Q: The target is a DUF35 domain-containing protein from Burkholderiales: MQRSSIAENGTRVLQAAHCSQCKGYSFPASVPGCRHCGAAPEALTTVDCSRPVQLLNVITVHTALAPGIGVPAIIGEIELCPRVVEEVRIEAENEAAVPPGTWLMPVWSEDTDGGSWVFRPVPEKADPHQGDAE
The starting minibinder is: SRRRFARRVFLRQAPSLAAQVAENPALKGAIAAHPERVIGVSNDPEMLEVLRSPEFRRAFRRALEENLARQ

Computed backbone of the complex, before any changes:
């Protein structure tokens, strides 16, 4: 499951592929070619998708999705980059705390064997306008 | 929609759910027809509707049969 790389500071970075031919995005960054236009991997550039995203849909599941993931688990639908929609685990107290529209950030979590990406609600200061609001 | 999203999530999880059921012999026969009894959705009627759908039941039953064949 290569959905990321390690940055220079040791932090995992969630990544996608950008196609120079059609300008579309594909996920994960390791795809063997553009999923939109079929361009060869030489046309693909790795890009960082670790920015805040808005929650599109959310459900709660009561069955373990992987070893070490507690239940109930909150699963969300998010758009990682244009037209790349993914299903992600959300770290929140309950589903009511993260209604659709909530801003989330990807965070690497070691709470499962081998680690996994989770998405955490961001403080309102972290939305796109909060770069000016310290 | 939330129902479409839930359907996609549960269809992707059907093999894992089936493997868990296959490890419990007391549940195998009853669960193949009624997978919602194992998956433990809360009282969310939208989620229950997805688990009762013919599409999910077929995927779950197929995955269960594959798991039992490996035993």
């Amino acid at each position: 499951m290569q959905r990321s790389s390690i940055a220079e500071n040791g932090t995992r970075v969630l990544q996608a592929a950008h196609c120079s031919q059609c300008k579309g995005y594909s996920f994960p960054a390791s795809v063997p070619g553009c999923r939109h236009c079929g361009a060869a991997p030489e046309a693909l550039t790795t890009v960082d998708c670790s920015r805040p995203v808005q929650l599109l849909n959310v459900i709660t599941v009561h069955t373990a999705l992987a070893p070490g993931i507690g239940v109930p688990a909150i699963i969300g639908e998010i758009e990682l980059c244009p037209r790349v929609v993914e299903e992600v685990r959300i770290e929140a107290e309950n589903e009511a705390a993260v209604p659709p529209g909530t801003w989330l950030m990807p965070v690497w979590s070691e709470d499962t064997d081998g680690g996994s990406w989770v998405f955490r609600p961001v403080p309102e200061k972290a939305d796109p306008h909060q770069g000016d609001a310290e | 929609s939330r129902r479409r999203f839930a359907r996609r999530v549960f269809l992707r999880q059907a093999p894992s759910l089936a493997a868990q059921v296959a490890e419990n012999p007391a549940l195998k026969g009853a669960i193949a027809a009624h997978p919602e009894r194992v998956i433990g959705v809360s009282n969310d009627p939208e989620m229950l509707e997805v688990l009762r759908s013919p599409e999910f039941r077929r995927a779950f039953r197929r995955a269960l049969e594959e798991n039992l064949a490996r035993q």

A: Every structure and effect described here comes from a model's predictions, not from measurement.

Q: What does the binder replacement Ser1Phe do?

A: The design is far less likely to bind, by the model. Ser1, at the start of the first helix, only grazes the target's Asn57. The variant has no reliable predicted placement, and so faint a contact doesn't explain the drop.

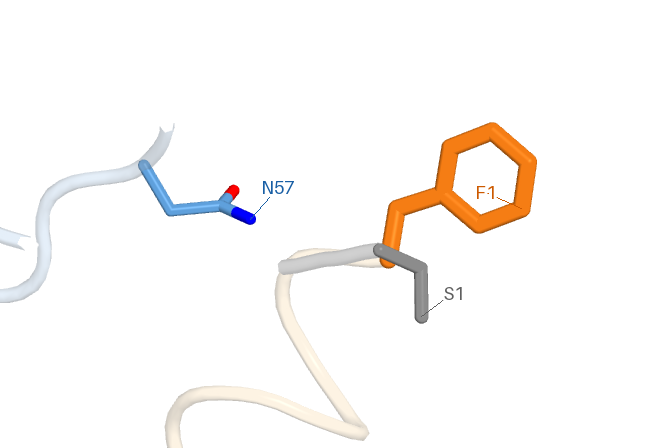
Ser1Phe beside target Asn57, with the old side chain gray, the new one orange and the target blue. Dashes in these pictures mark polar contacts in a single prediction; the text counts only contacts that most of the models share.

Q: And Arg2Val, next door?

A: Predicted binding becomes less likely. Arg2 forms a salt bridge with the target's Glu95, hydrogen-bonds to its Val58 backbone and lies against its Ile59. The new pose is uncertain, but short, uncharged valine cannot supply those polar side-chain contacts.

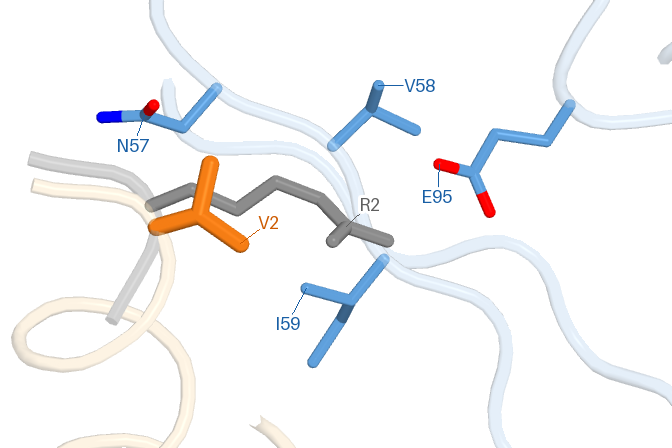
Arg2Val with target Asn57, Val58, Ile59 and Glu95.

Q: How does Arg12Tyr fare?

A: The model makes it less likely to bind and cannot place it reliably. Arg12, further along the first helix, rests against the target's Glu87 in a salt bridge, so losing the positive charge probably matters.

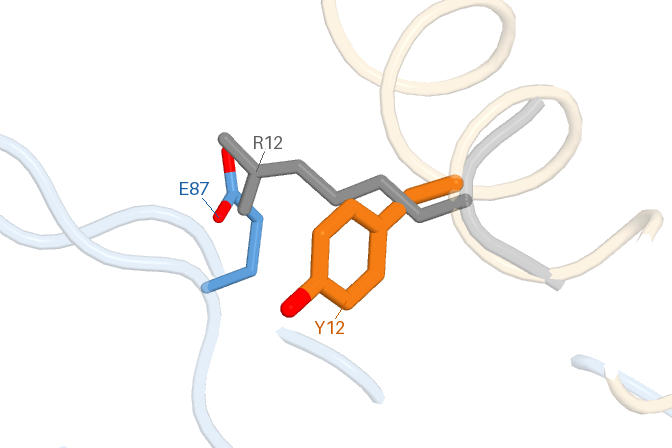
Arg12Tyr with target Glu87.

Q: What about Ser42Leu, in a binder loop?

A: This too is less likely to bind, by the model. Ser42 just brushes the target's His62, and without a dependable pose for leucine, the cause stays open.

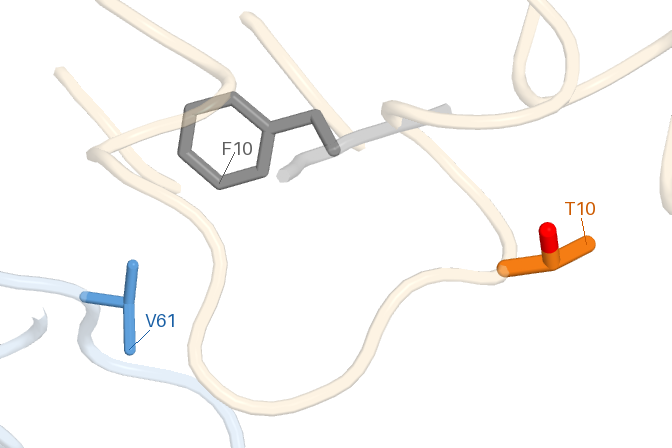
Ser42Leu with target His62.

Q: What happens with Phe10Thr, which comes just before that round?

A: The predicted chance of binding falls sharply. Phe10, in the first helix, sits against the target's Val61. No pose is trustworthy afterward, but small, polar threonine presumably cannot fill that hydrophobic contact.

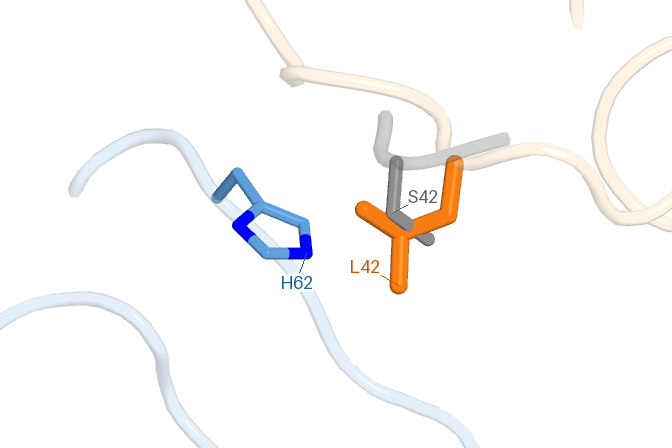
Ser42Leu with target His62.

Q: What comes of Arg8Tyr?

A: The model finds binding about as likely as before. Arg8, in the first helix, forms salt bridges with the target's Glu77 and Glu87. Tyrosine gives those up but still leans on Glu87, while the binder's Phe5 loses the target's Val58. The starting design remains the current lead.

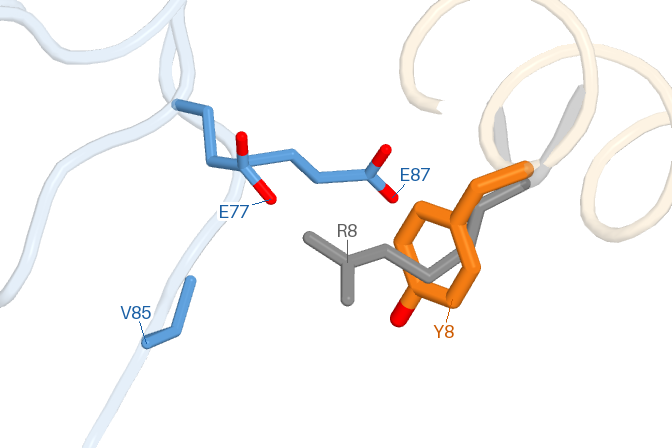
Arg8Tyr with target Glu77, Val85 and Glu87.

Q: And Val38Tyr, in the loop?

A: It is more likely to bind, by the model, and becomes the current lead. Val38 skims the target's Thr63, and tyrosine makes no lasting contact itself. Nearby, though, the binder's Gly40 backbone gains a hydrogen bond to Thr63, and the binder's Val41 meets the target's Val61 and pairs backbones with its His62. The benefit may come from a better-seated loop.

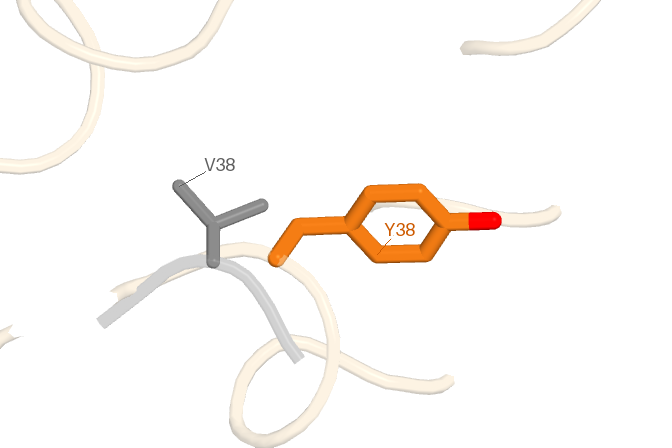
Val38Tyr, with the old binder laid onto the new pose and no target residue close enough to draw.

Q: With Tyr38 in place, what does Ala30Asp do?

A: It lowers the modelled likelihood of binding. Neither residue, in the second helix, holds on to the target. The binder's Val41 loses the target's Val61, His62 and Thr63, with the binder's Gly40 taking over the His62 bond, so the effect seems indirect.

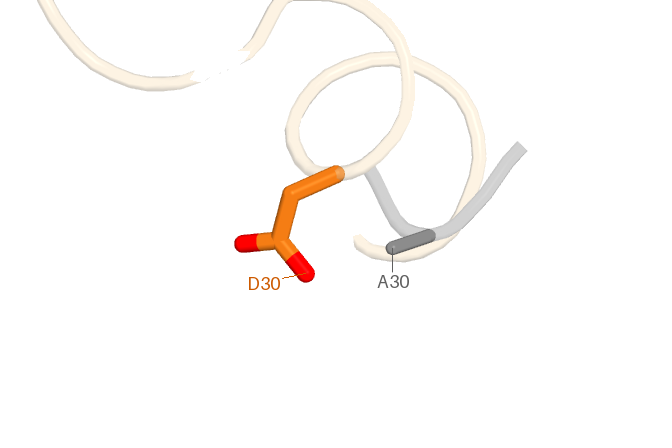
Ala30Asp, with no target residue close enough to draw.

Q: What about Arg8Tyr on this lead?

A: Now binding is far less likely, by the model. A salt bridge to the target's Glu87 gives way to simple packing. The binder's Phe5 again loses target Val58, and its Val41 loses target Val61 and His62. Undoing the newly gained loop contacts may be why a once neutral replacement is costly here.

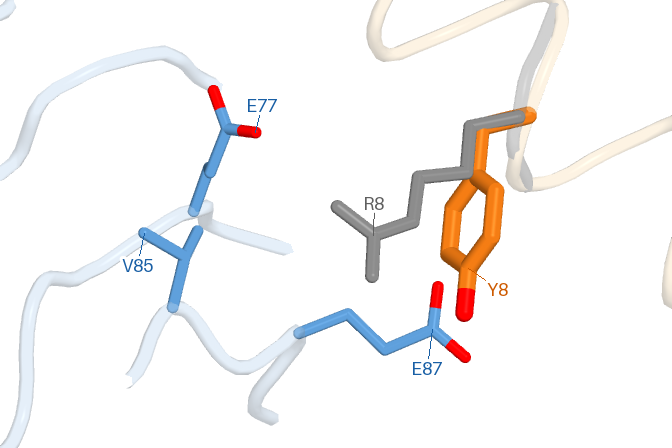
Arg8Tyr with target Glu77, Val85 and Glu87.

Q: How does Leu17Asp turn out?

A: The model rates it far less likely to bind, with no clear placement. Leu17, in the first helix, lightly touches the target's Thr63 and Leu65. A charge may be unwelcome beside that partly hydrophobic patch, or may upset the binder's own fold.

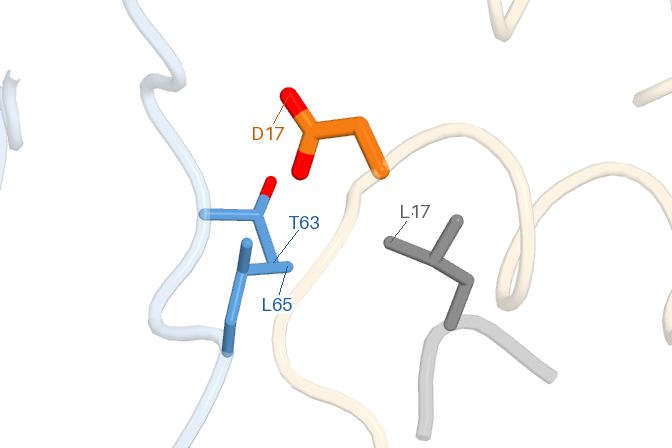
Leu17Asp laid onto the earlier pose, with target Thr63 and Leu65.

Q: And Gln20Met?

A: Binding is predicted to be less likely. Gln20, late in the first helix, hydrogen-bonds to the backbone of the target's Ala64, whereas methionine finds no stable partner. Contacts appear elsewhere, but the binder's Val41 lets go of target Val61, His62 and Thr63, which may also contribute.

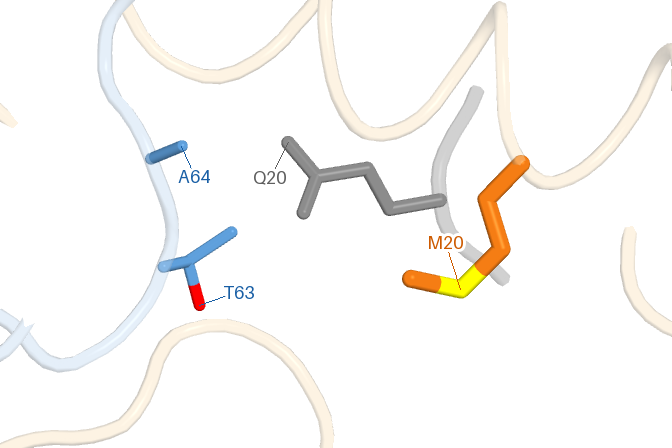
Gln20Met with target Thr63 and Ala64.

Q: What does Phe5Asp do?

A: It leaves the design far less likely to bind, by the model. Phe5, in the first helix, nestles among the target's Asn57, Val58, Ile59, Ile75, Gly76, Glu77 and Glu87. The variant's pose is unresolved, but aspartate removes the ring and would bring negative charge near those glutamates.

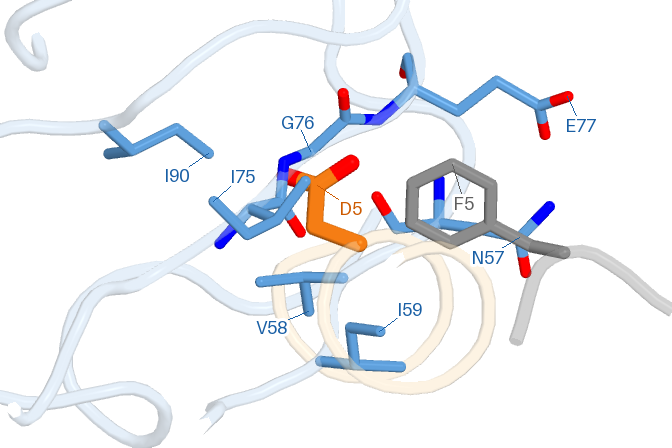
Phe5Asp laid onto the earlier pose, with target residues including Ile59, Ile75 and Glu77.

Q: What about Gln13Gly?

A: The computed likelihood of binding drops. Gln13 rests on the target's Leu65, which glycine hardly reaches, and glycine may also loosen the first helix. The binder's Phe10 picks up target Val61 and Leu65, but its Val41 loses its hold.

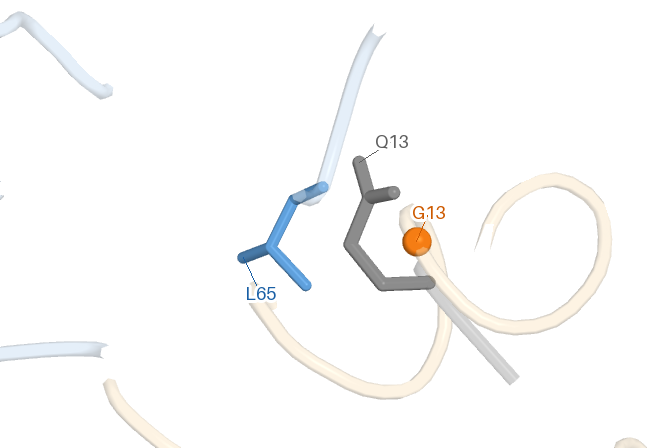
Gln13Gly with target Leu65.

Q: How does the round with Phe10Ile go?

A: By the model, binding is far less likely, and the pose is unsettled. In the current lead, Phe10 only grazes the target's Ile59 and Val61. Since threonine and isoleucine both fare badly, the ring's size or shape may matter beyond hydrophobicity, and both are beta-branched, which suits helices poorly.

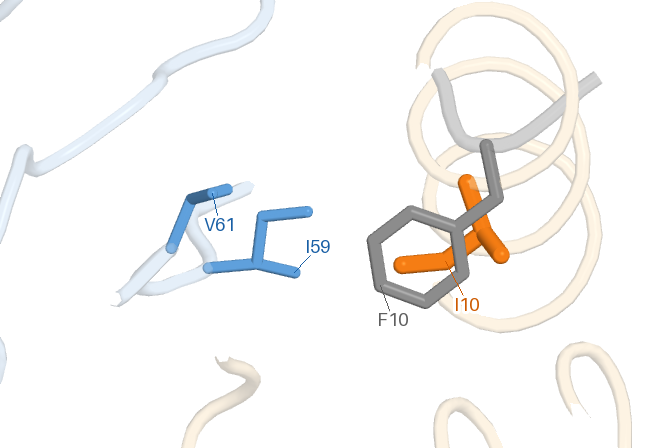
Phe10Ile with target Ile59 and Val61.

Q: And Gln13Tyr?

A: The model finds it more likely to bind, so it joins Tyr38 in the current lead. Tyrosine keeps glutamine's contact with the target's Leu65, lies against its Thr63 and hydrogen-bonds to that residue's backbone. A ring with a polar tip seems to suit this mixed surface. Among other shifts, the binder's Val9 gains target Ile75, while its Gln20 loses target Ala64 and its Val41 loses target Val61.

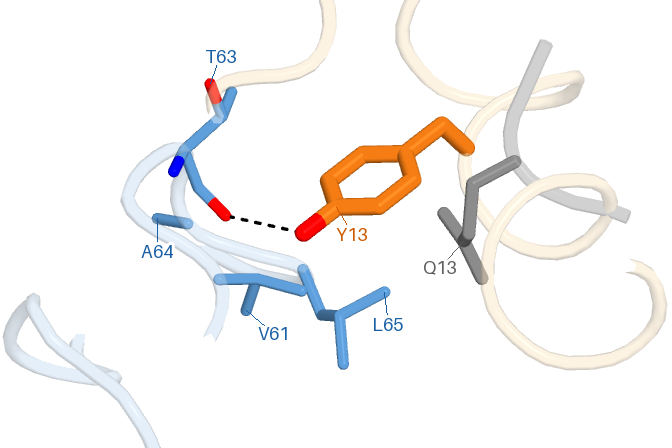
Gln13Tyr with target Val61, Thr63, Ala64 and Leu65.

Q: What follows from Tyr38Glu?

A: Predicted binding becomes far less likely. Tyr38 only brushes the target's Thr63, and glutamate has no steady contact. Yet the binder shifts position and its Tyr13 loses Thr63, suggesting that Tyr38 supports the interface indirectly.

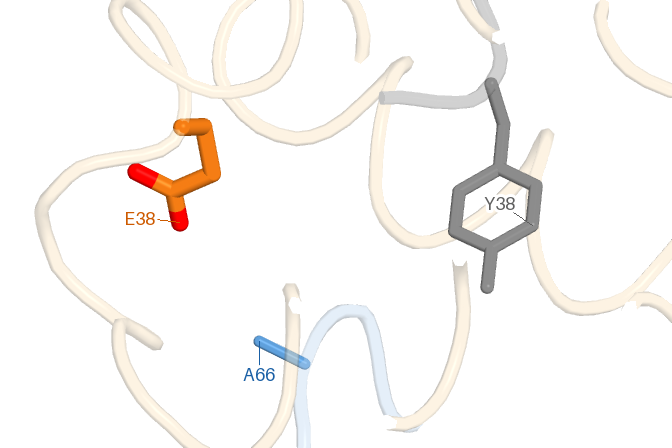
Tyr38Glu, with the old binder laid onto the new pose, near target Ala66.

Q: What about Ala6Asn?

A: It is far less likely to bind, by the model. Both residues sit against the target's Ile59 from the first helix, but with asparagine the binder's Arg2 loses Ile59 and its Phe5 loses target Ile75. A larger, polar side chain probably crowds this snug hydrophobic spot.

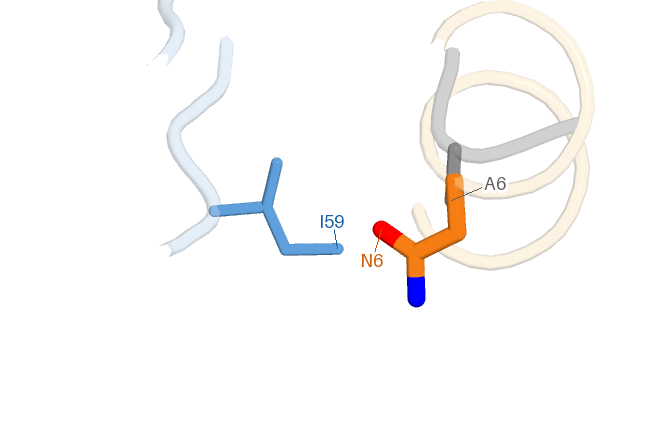
Ala6Asn with target Ile59.

Q: And Arg12Lys?

A: The modelled chance of binding is essentially unchanged, so Arg12 stays. Arginine here hydrogen-bonds to the backbone of the target's Glu87, while lysine lies against that residue and forms a salt bridge. Given tyrosine's earlier result, a flexible, positive side chain appears to be what counts.

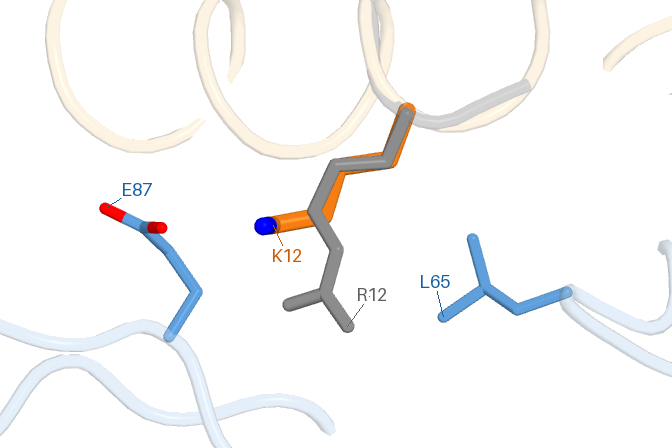
Arg12Lys with target Leu65 and Glu87.

Q: Which design comes out best overall?

A: Val38Tyr + Gln13Tyr, which has a confidently predicted interface and is far more likely to bind than the start, by the model: SRRRFARRVFLRYAPSLAAQVAENPALKGAIAAHPERYIGVSNDPEMLEVLRSPEFRRAFRRALEENLARQ

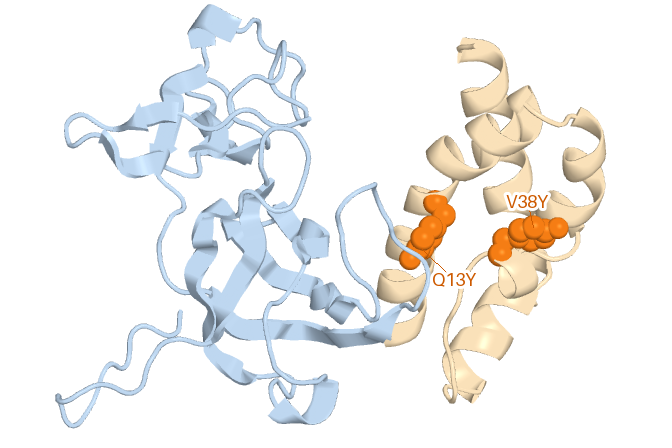
The final complex, with the target pale blue, the binder pale orange and Val38Tyr + Gln13Tyr as orange spheres.

Q: What does this target want from a binder?

A: The predictions favor a hydrophobic face over the target's strands around Ile59 and Ile75, made from the binder's aromatic Phe5 and Phe10, small Ala6, Val9 and Met47. They favor positive side chains alongside: binder position 2 toward target Glu95, position 8 toward target Glu77 and Glu87, and arginine or lysine at 12 toward Glu87.

At the target's loop from His62 to Leu65, they favor the binder's Tyr13 and backbone hydrogen bonds from its Gly40, with Tyr38 apparently helping indirectly. They disfavor acidic residues at binder positions 5, 17, 30 and 38, threonine or isoleucine at 10, asparagine at 6 and glycine at 13. Hydrophobic replacements at the binder's Ser1, Gln20 and Ser42 also fare poorly.